The target is a CGNR zinc finger domain-containing protein from Actinomycetes, possibly a single domain of it.

Target sequence: MFTVPLLDLSCLVEFVNEYADRPRAVADEQAAPYPDASELLAWPGGFPEHTLADLAGVANAIYGVFSSAGEGRALDELNVVLRSTGPTPVATESGLRWTVDRPEGVLPAALATCVLDWLLNHGQARIGTCGASHCVDVYADASPAGRRVFCSSTCLNRHKVAAHRRRRSRSREQPG

Starting minibinder sequence: SKYDISPAKLARLSPNAKAVYRFYRQFRGDKDATIAALRRYKAENGKPPLSYNRKERLYRRIRRYAQ

Predicted starting complex, target first:
Amino acid sequence: MFTVPLLDLSCLVEFVNEYADRPRAVADEQAAPYPDASELLAWPGGFPEHTLADLAGVANAIYGVFSSAGEGRALDELNVVLRSTGPTPVATESGLRWTVDRPEGVLPAALATCVLDWLLNHGQARIGTCGASHCVDVYADASPAGRRVFCSSTCLNRHKVAAHRRRRSRSREQPG
Amino acid sequence: SKYDISPAKLARLSPNAKAVYRFYRQFRGDKDATIAALRRYKAENGKPPLSYNRKERLYRRIRRYAQ
């Protein structure tokens, strides 16, 4: 039995956006080195042994969960990852925890259970992929209104400025 | 050396992260200048722009590595 650590969703989002094929392709970095996954995830303790292909593979699977949200299929895609890792729920005094039978299941289960906990608390309408030009990043929206279609308020503002500029043929330069 | 990062971390940087590192040093850690320079660099080289959030993430990573 291997304990599945609790991850911060913001760390998960950073990992997915750095390791998944789609964000890397948009950044023209498909062949570039990867940043340290343990650092991105703020992984507690020893990071599991993995190949880069394993890390990219799990990032792509989780990316698929986010990208399926607009079609109402995020839970279906998440269940594929959950079933493949087979996490067992454990009741503890501090709440629900998870275990897996194999060490190679720890990382994918940590990512999948992190997303599962988020979706149970916020709903799948609050995750997605960015709608801005030149951005495919995944996001999770904890804001009260829950209507984000962009990975950040900066991407939303850039989108609004670009749309306004196209209608008027004017622009005010905005970083981002 | 206040703005330098270790050789081990430098070796792991993507081309975009290396560009952020160069501008981070040039502008002595100034975030807005670094991000603006990265935007201009991408445009001047005919590369697709990066989202602001991705540029900010790269900046924060470089800053963290230099600390």

All structures and binding outcomes here are computed predictions, with no affinity measurements behind them.

The first variant makes the edit Arg61→Met in the binder's fourth helix. In the starting design, our initial template, this arginine forms salt bridges with the target's Glu14 and Glu18 and rests against its Pro35. The edit is predicted to weaken binding sharply. The variant cannot be placed reliably on the target, so its contacts are unknown. Methionine is long and flexible but uncharged, which suggests that the acidic patch needs more than a side chain that fills the space.

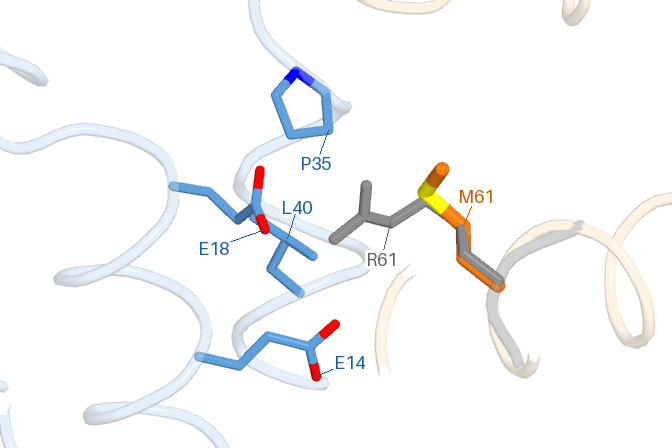
Arg61→Met laid onto the template's pose near the target's Glu14, Glu18, Pro35 and Leu40, with the old side chain gray, the new one orange and target residues blue. Throughout, dashed lines are the polar contacts of just the one model drawn; some don't hold up in repeat predictions, and the text doesn't count them.

Leu50→Glu changes a binder loop residue that lies against the target's Ala27. The modelled interaction gets much weaker. The glutamate only grazes the target's Arg158, and the binder's Pro49 loses its contact with the target's His134. A charged group is probably a poor replacement for leucine against alanine's nonpolar methyl.

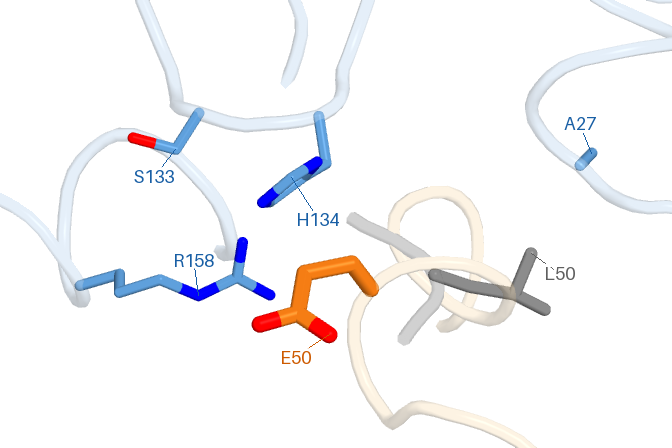
Leu50→Glu with the target's Ala27, Ser133, His134 and Arg158.

Ser14, in the loop before the binder's second helix, hydrogen-bonds to the target's Glu29. With Ser14→Tyr, predicted binding weakens greatly, and no dependable binding arrangement emerges. Tyrosine also has a hydroxyl, but carries it beyond a bulky ring that this spot may be unable to accommodate.

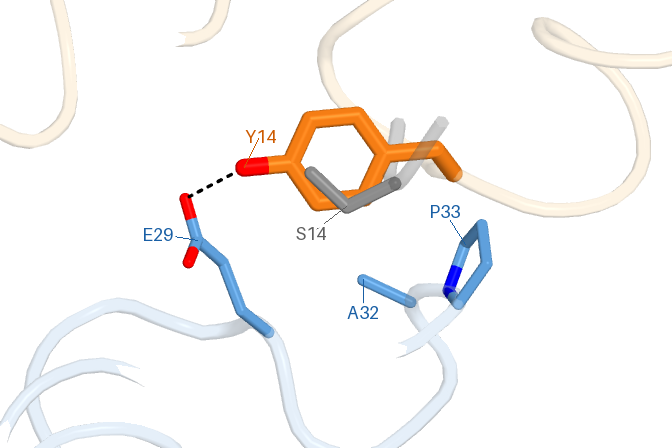
Ser14→Tyr with the target's Glu29, Ala32 and Pro33.

Lys9→Glu reverses a charge in the binder's first helix, where the lysine just brushes the target's Glu39. This is predicted to weaken binding. The glutamate finds no lasting partner. The binder's Arg12 also loses contact with the target's Asp36, and its Arg61 gives up the salt bridge to Glu14 and the close fit against Glu18. Losing a positive charge near an acidic surface may matter even without a firm contact.

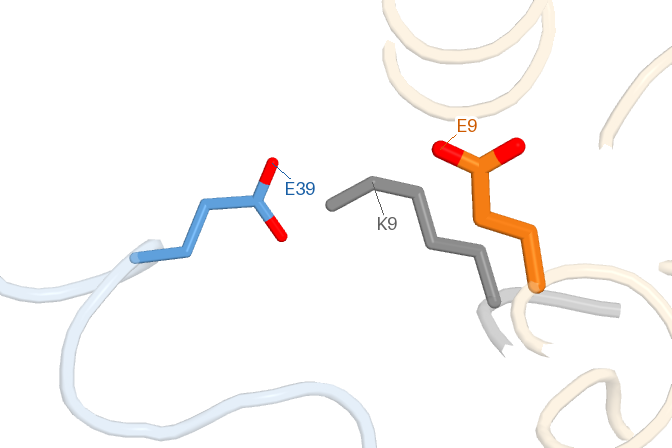
Lys9→Glu with the target's Glu39.

In the binder's third helix, Lys42→Leu replaces a residue in marginal contact with the target's Ala27. The modelled interaction becomes far weaker, and the binder's position on the target is uncertain. So faint an original contact does not explain the loss, though the lysine might contribute through overall charge or the binder's own fold.

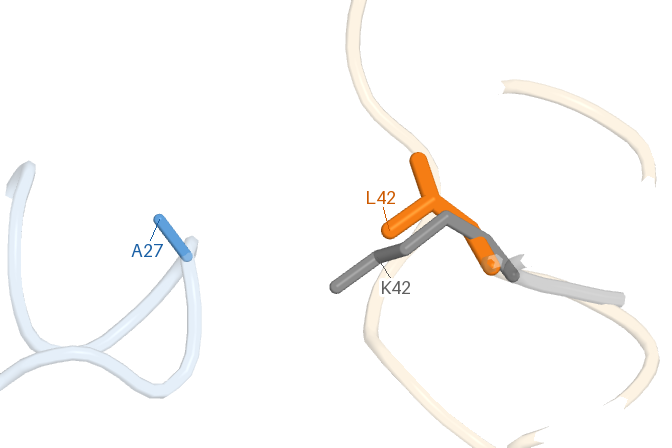
Lys42→Leu laid onto the template's pose beside the target's Ala27.

Lys47→Arg alters a binder loop residue that has no consistent contact with the target. The edit is predicted to strengthen binding. Arg47 forms a salt bridge with Asp28, in a target loop. The charge is unchanged, so the gain probably comes from arginine's slightly longer reach and its broad guanidinium group, which pairs well with a carboxylate. This variant becomes the template.

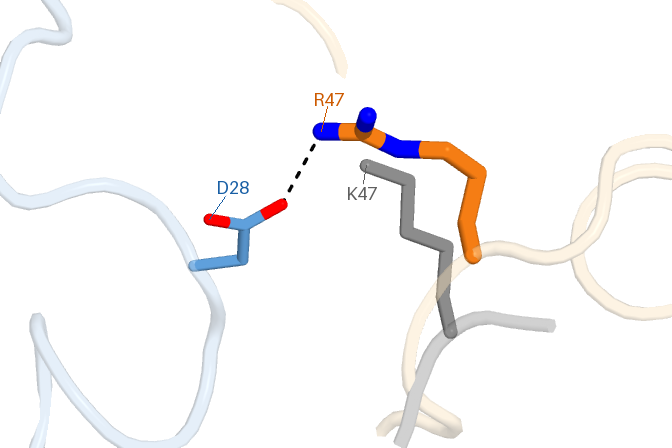
Lys47→Arg with the target's Asp28.

Lys9→Phe puts an aromatic ring where the binder's lysine lightly meets the target's Glu39. Predicted binding becomes much weaker, and the complex has no trustworthy arrangement. As with glutamate here, the positive charge is gone, but that slender contact hardly accounts for the size of the effect.

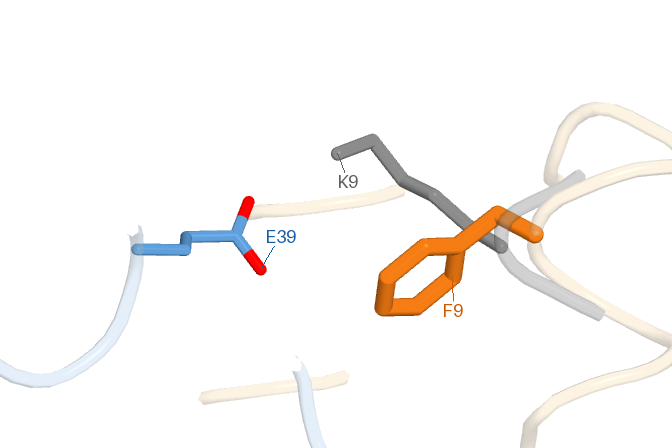
Lys9→Phe laid onto the template's pose beside the target's Glu39.

Ser14→Thr adds a methyl group to the binder residue that hydrogen-bonds to the target's Glu29. It is predicted to weaken binding greatly. Threonine keeps the bond and presses against the target's Glu29 and Pro35, while the binder's Pro15, Asn16 and Arg57 gain contacts. However, the binder's Arg54 loses a salt bridge it makes to Glu29 in this template, and its Arg57 and Arg61 lose contact with Glu14 and Pro35, respectively. Together with the tyrosine result, this suggests that extra bulk here disturbs the wider fit, even when it adds local contacts.

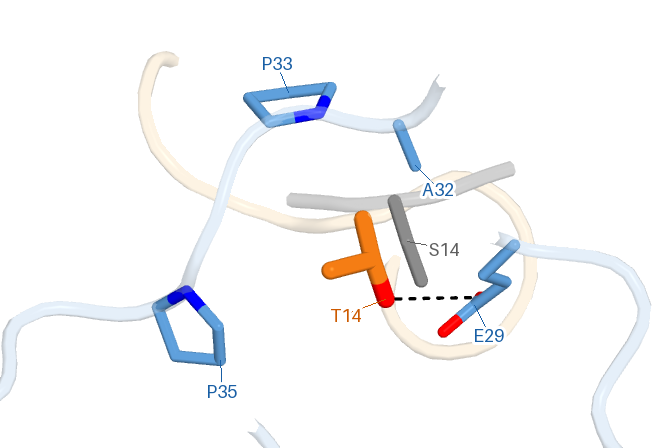
Ser14→Thr with the target's Glu29, Ala32, Pro33 and Pro35.

At the start of the binder's fourth helix, Tyr52→Pro replaces a ring that leans on the target's Thr154. The modelled interaction gets stronger. Proline nestles against Thr154, Cys155 and Arg158 in a target helix. Nearby, the binder's Asn53 gains contact with the target's Ser152, and its Glu56 hydrogen-bonds to Thr154. A less bulky nonpolar side chain probably fits this surface better, and proline is well tolerated in a helix's first turn. The edit joins Arg47 in the template.

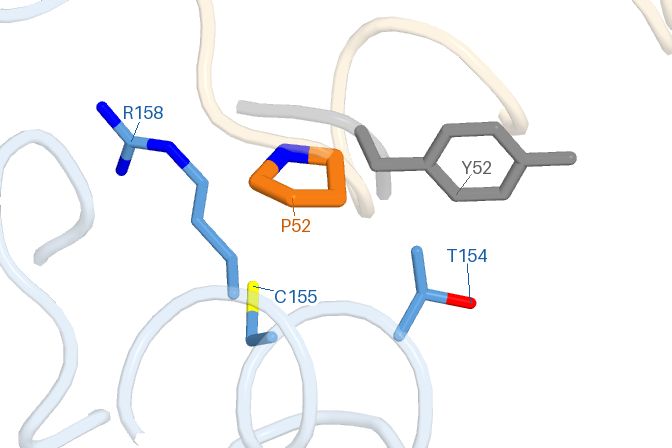
Tyr52→Pro with the target's Thr154, Cys155 and Arg158.

The binder's Arg61 now pairs with the target's Glu18 and lies against its Pro35. Arg61→Ser is predicted to weaken binding severely, leaving the binder without a well-defined placement. Serine lacks the charge, as methionine did, and is probably too short to reach either partner.

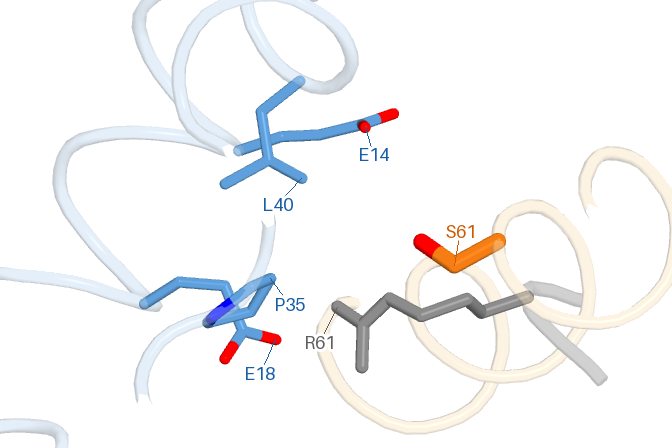
Arg61→Ser with the target's Glu14, Glu18, Pro35 and Leu40.

Near the end of the same binder helix, Tyr65 both hydrogen-bonds to the target's Glu39 and rests against it. Tyr65→Leu weakens the modelled interaction. Leucine scarcely reaches Glu39, the binder's Arg64 loses its salt bridge to that residue, and its Arg12 and Arg57 lose contact with the target's Asp36 and Glu14, respectively. Tyrosine's combination of a flat ring and a hydroxyl seems to help hold this end in place.

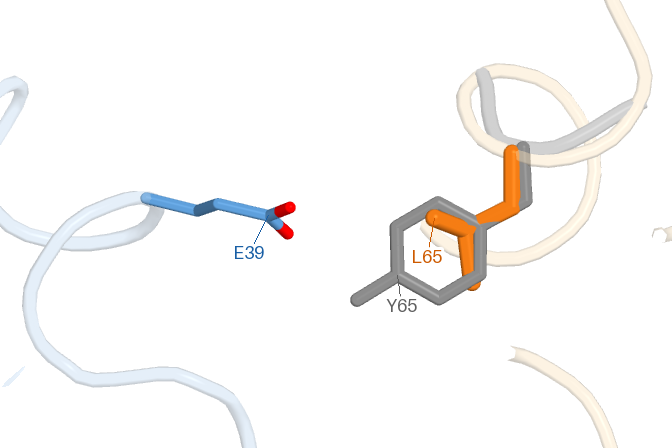
Tyr65→Leu with the target's Glu39.

Lys9→Tyr edits a binder residue with no persistent target contact in the current template. Binding is predicted to weaken. Tyrosine finds no regular partner either, and the binder's Arg12 again loses contact with the target's Asp36. Every replacement tried here removes a positive charge and fares worse, so the lysine may help indirectly, through attraction to the acidic surface or by steadying the first helix.

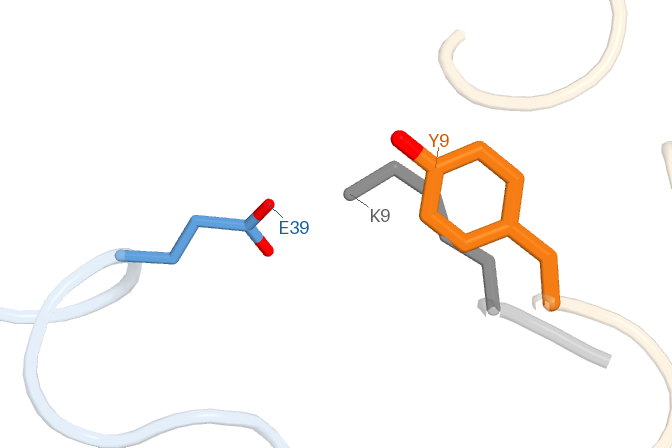
Lys9→Tyr with the target's Glu39.

Arg54→Lys changes a well-connected residue in the binder's fourth helix. The arginine forms salt bridges with the target's Glu18 and Glu29, lies against Ala27 and hydrogen-bonds to the backbone of Asn17. The modelled interaction strengthens. Lysine keeps the salt bridges and the Ala27 contact but drops the backbone bond, and the binder's Asn53 and Glu56 lose their recently gained contacts with the target's Ser152 and Thr154. The contacts alone do not explain the gain, although a compact charged tip may sit more easily between the glutamates. Lys54 is carried into the template.

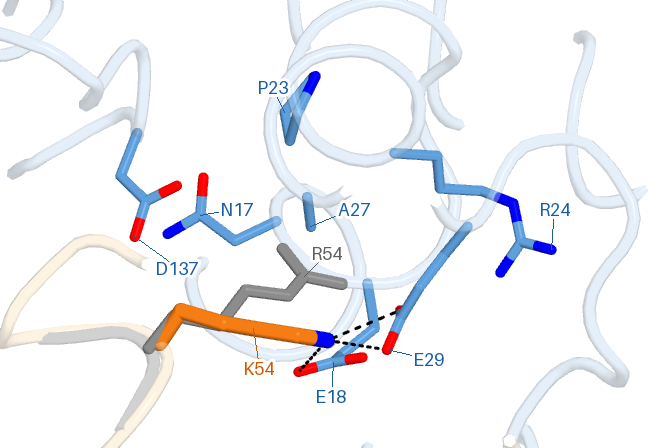
Arg54→Lys with the target's Asn17, Glu18, Pro23, Arg24, Ala27, Glu29 and Asp137.

Pro52→Met replaces the binder's proline against the target's Thr154, Cys155 and Arg158. Predicted binding is essentially unchanged. Methionine touches Thr154 and Arg158 but not Cys155, and the binder's Glu56 regains its hydrogen bond to Thr154. Proline's rigidity therefore seems inessential, and a flexible nonpolar chain can serve about as well. The template keeps proline.

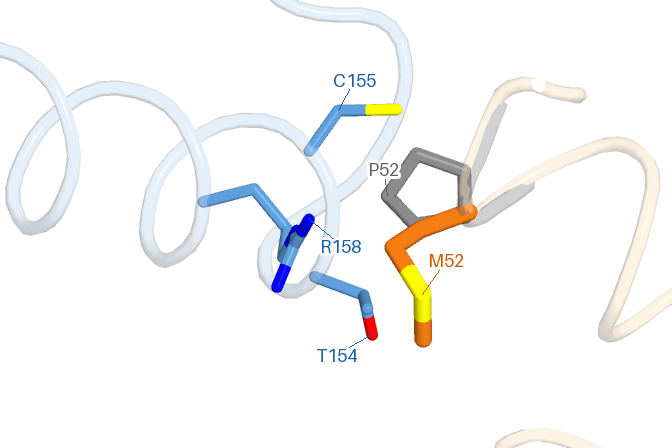
Pro52→Met with the target's Thr154, Cys155 and Arg158.

Ser51→Gln lengthens a binder loop residue that sits against the target's Cys135. The modelled interaction gets far weaker. The binder adopts a different orientation, in which glutamine only skims the target's Val26 and His134. The original arrangement probably leaves too little room for the longer side chain.

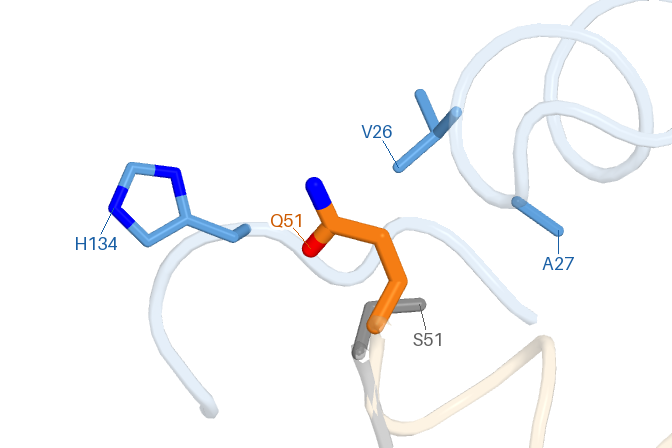
Ser51→Gln, with the old binder laid onto the new pose, near the target's Val26, Ala27 and His134.

Arg61→Gln offers a neutral amide in place of the binder arginine that engages the target's Glu18 and Pro35. This is predicted to weaken binding. Glutamine has only a glancing contact with Pro35. The binder's Arg60 picks up a salt bridge to the target's Glu14, and its Arg57 shifts its close contact from Glu14 toward Glu18. Meanwhile, the binder's Arg12 loses a salt bridge to Asp36, and its Asn16 fits less closely against Glu29. Neighboring arginines may compensate in part, but all three neutral replacements point to a need for positive charge at position 61.

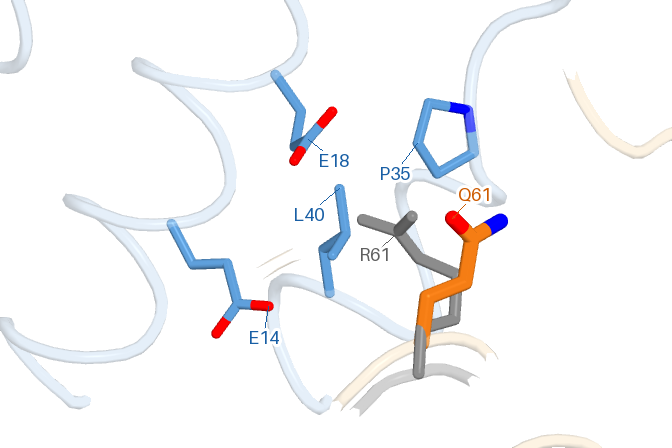
Arg61→Gln with the target's Glu14, Glu18, Pro35 and Leu40.

One helical turn earlier, the binder's Arg57 forms salt bridges with the target's Glu18 and Asp137 and lies along Glu14. Arg57→Thr brings a large predicted weakening of binding. Threonine still touches Glu14, but the salt bridges vanish, as does the one between the binder's Arg12 and the target's Asp36. The binder's Arg61 gains a salt bridge to Glu14, apparently without making up the loss. Linking acidic residues from distant parts of the target chain likely takes both length and charge.

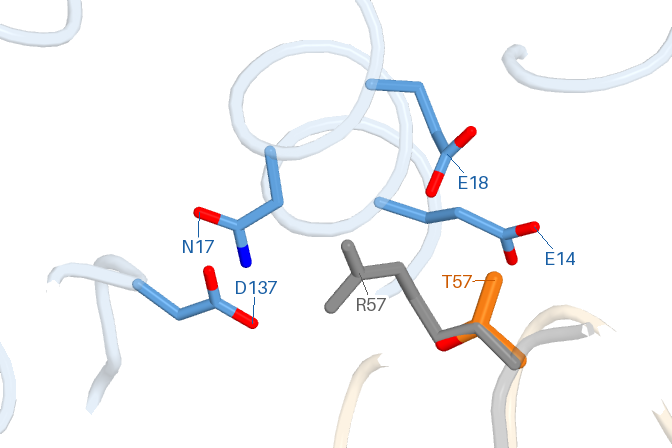
Arg57→Thr with the target's Glu14, Asn17, Glu18 and Asp137.

Tyr65→Lys places a positive charge where the binder's tyrosine hydrogen-bonds to and rests on the target's Glu39. The modelled interaction gets weaker. Lysine does form a salt bridge with Glu39, but the ring's close contact is gone, and the binder's Arg12 loses its salt bridge to the target's Asp36. With leucine also falling short, neither charge nor nonpolar bulk alone seems to replace tyrosine.

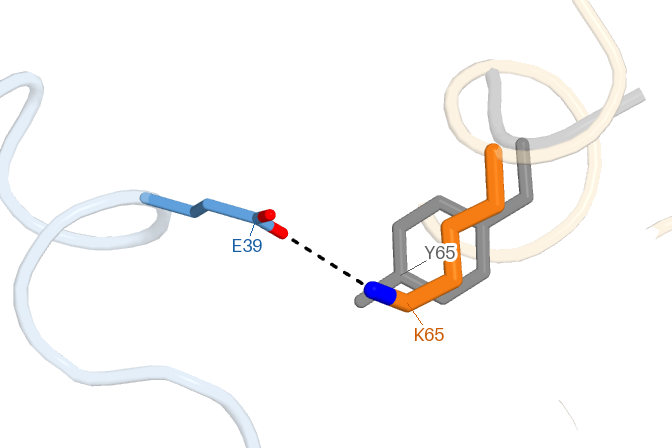
Tyr65→Lys with the target's Glu39.

The best design overall carries Lys47→Arg, Tyr52→Pro and Arg54→Lys. It is predicted to bind much more strongly than the starting design, and its interface is modelled with confidence.

Final sequence: SKYDISPAKLARLSPNAKAVYRFYRQFRGDKDATIAALRRYKAENGRPPLSPNKKERLYRRIRRYAQ

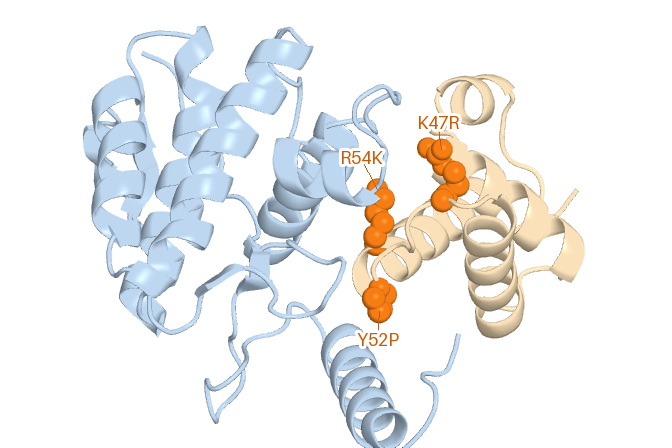
The whole final complex, with the target pale blue, the binder pale orange and the side chains that differ from the start as orange spheres.

The predictions favor a binder that meets this target's acidic surface with well-placed positive charges. The binder's fourth helix supplies the core: Lys54 pairs with the target's Glu18 and Glu29, Arg57 with Glu18 and Asp137, and Arg61 with Glu18. Around them, the binder's Arg47 reaches Asp28, Arg12 reaches Asp36 and Arg64 reaches Glu39, though the last two were never edited directly. Arginine and lysine are worth comparing at each site, since arginine is preferred at position 47 and lysine at 54.

Elsewhere the predictions favor fit. The binder does best with a small serine at position 14 by the target's Glu29 and another at 51 by Cys135, a nonpolar leucine at 50 against Ala27, proline or methionine at 52 against Thr154 and Arg158, and tyrosine at 65 against Glu39. They argue against neutralizing the binder's positions 57 and 61, enlarging either serine, making position 50 acidic, or treating Lys9 and Lys42 as expendable because they make so little direct contact.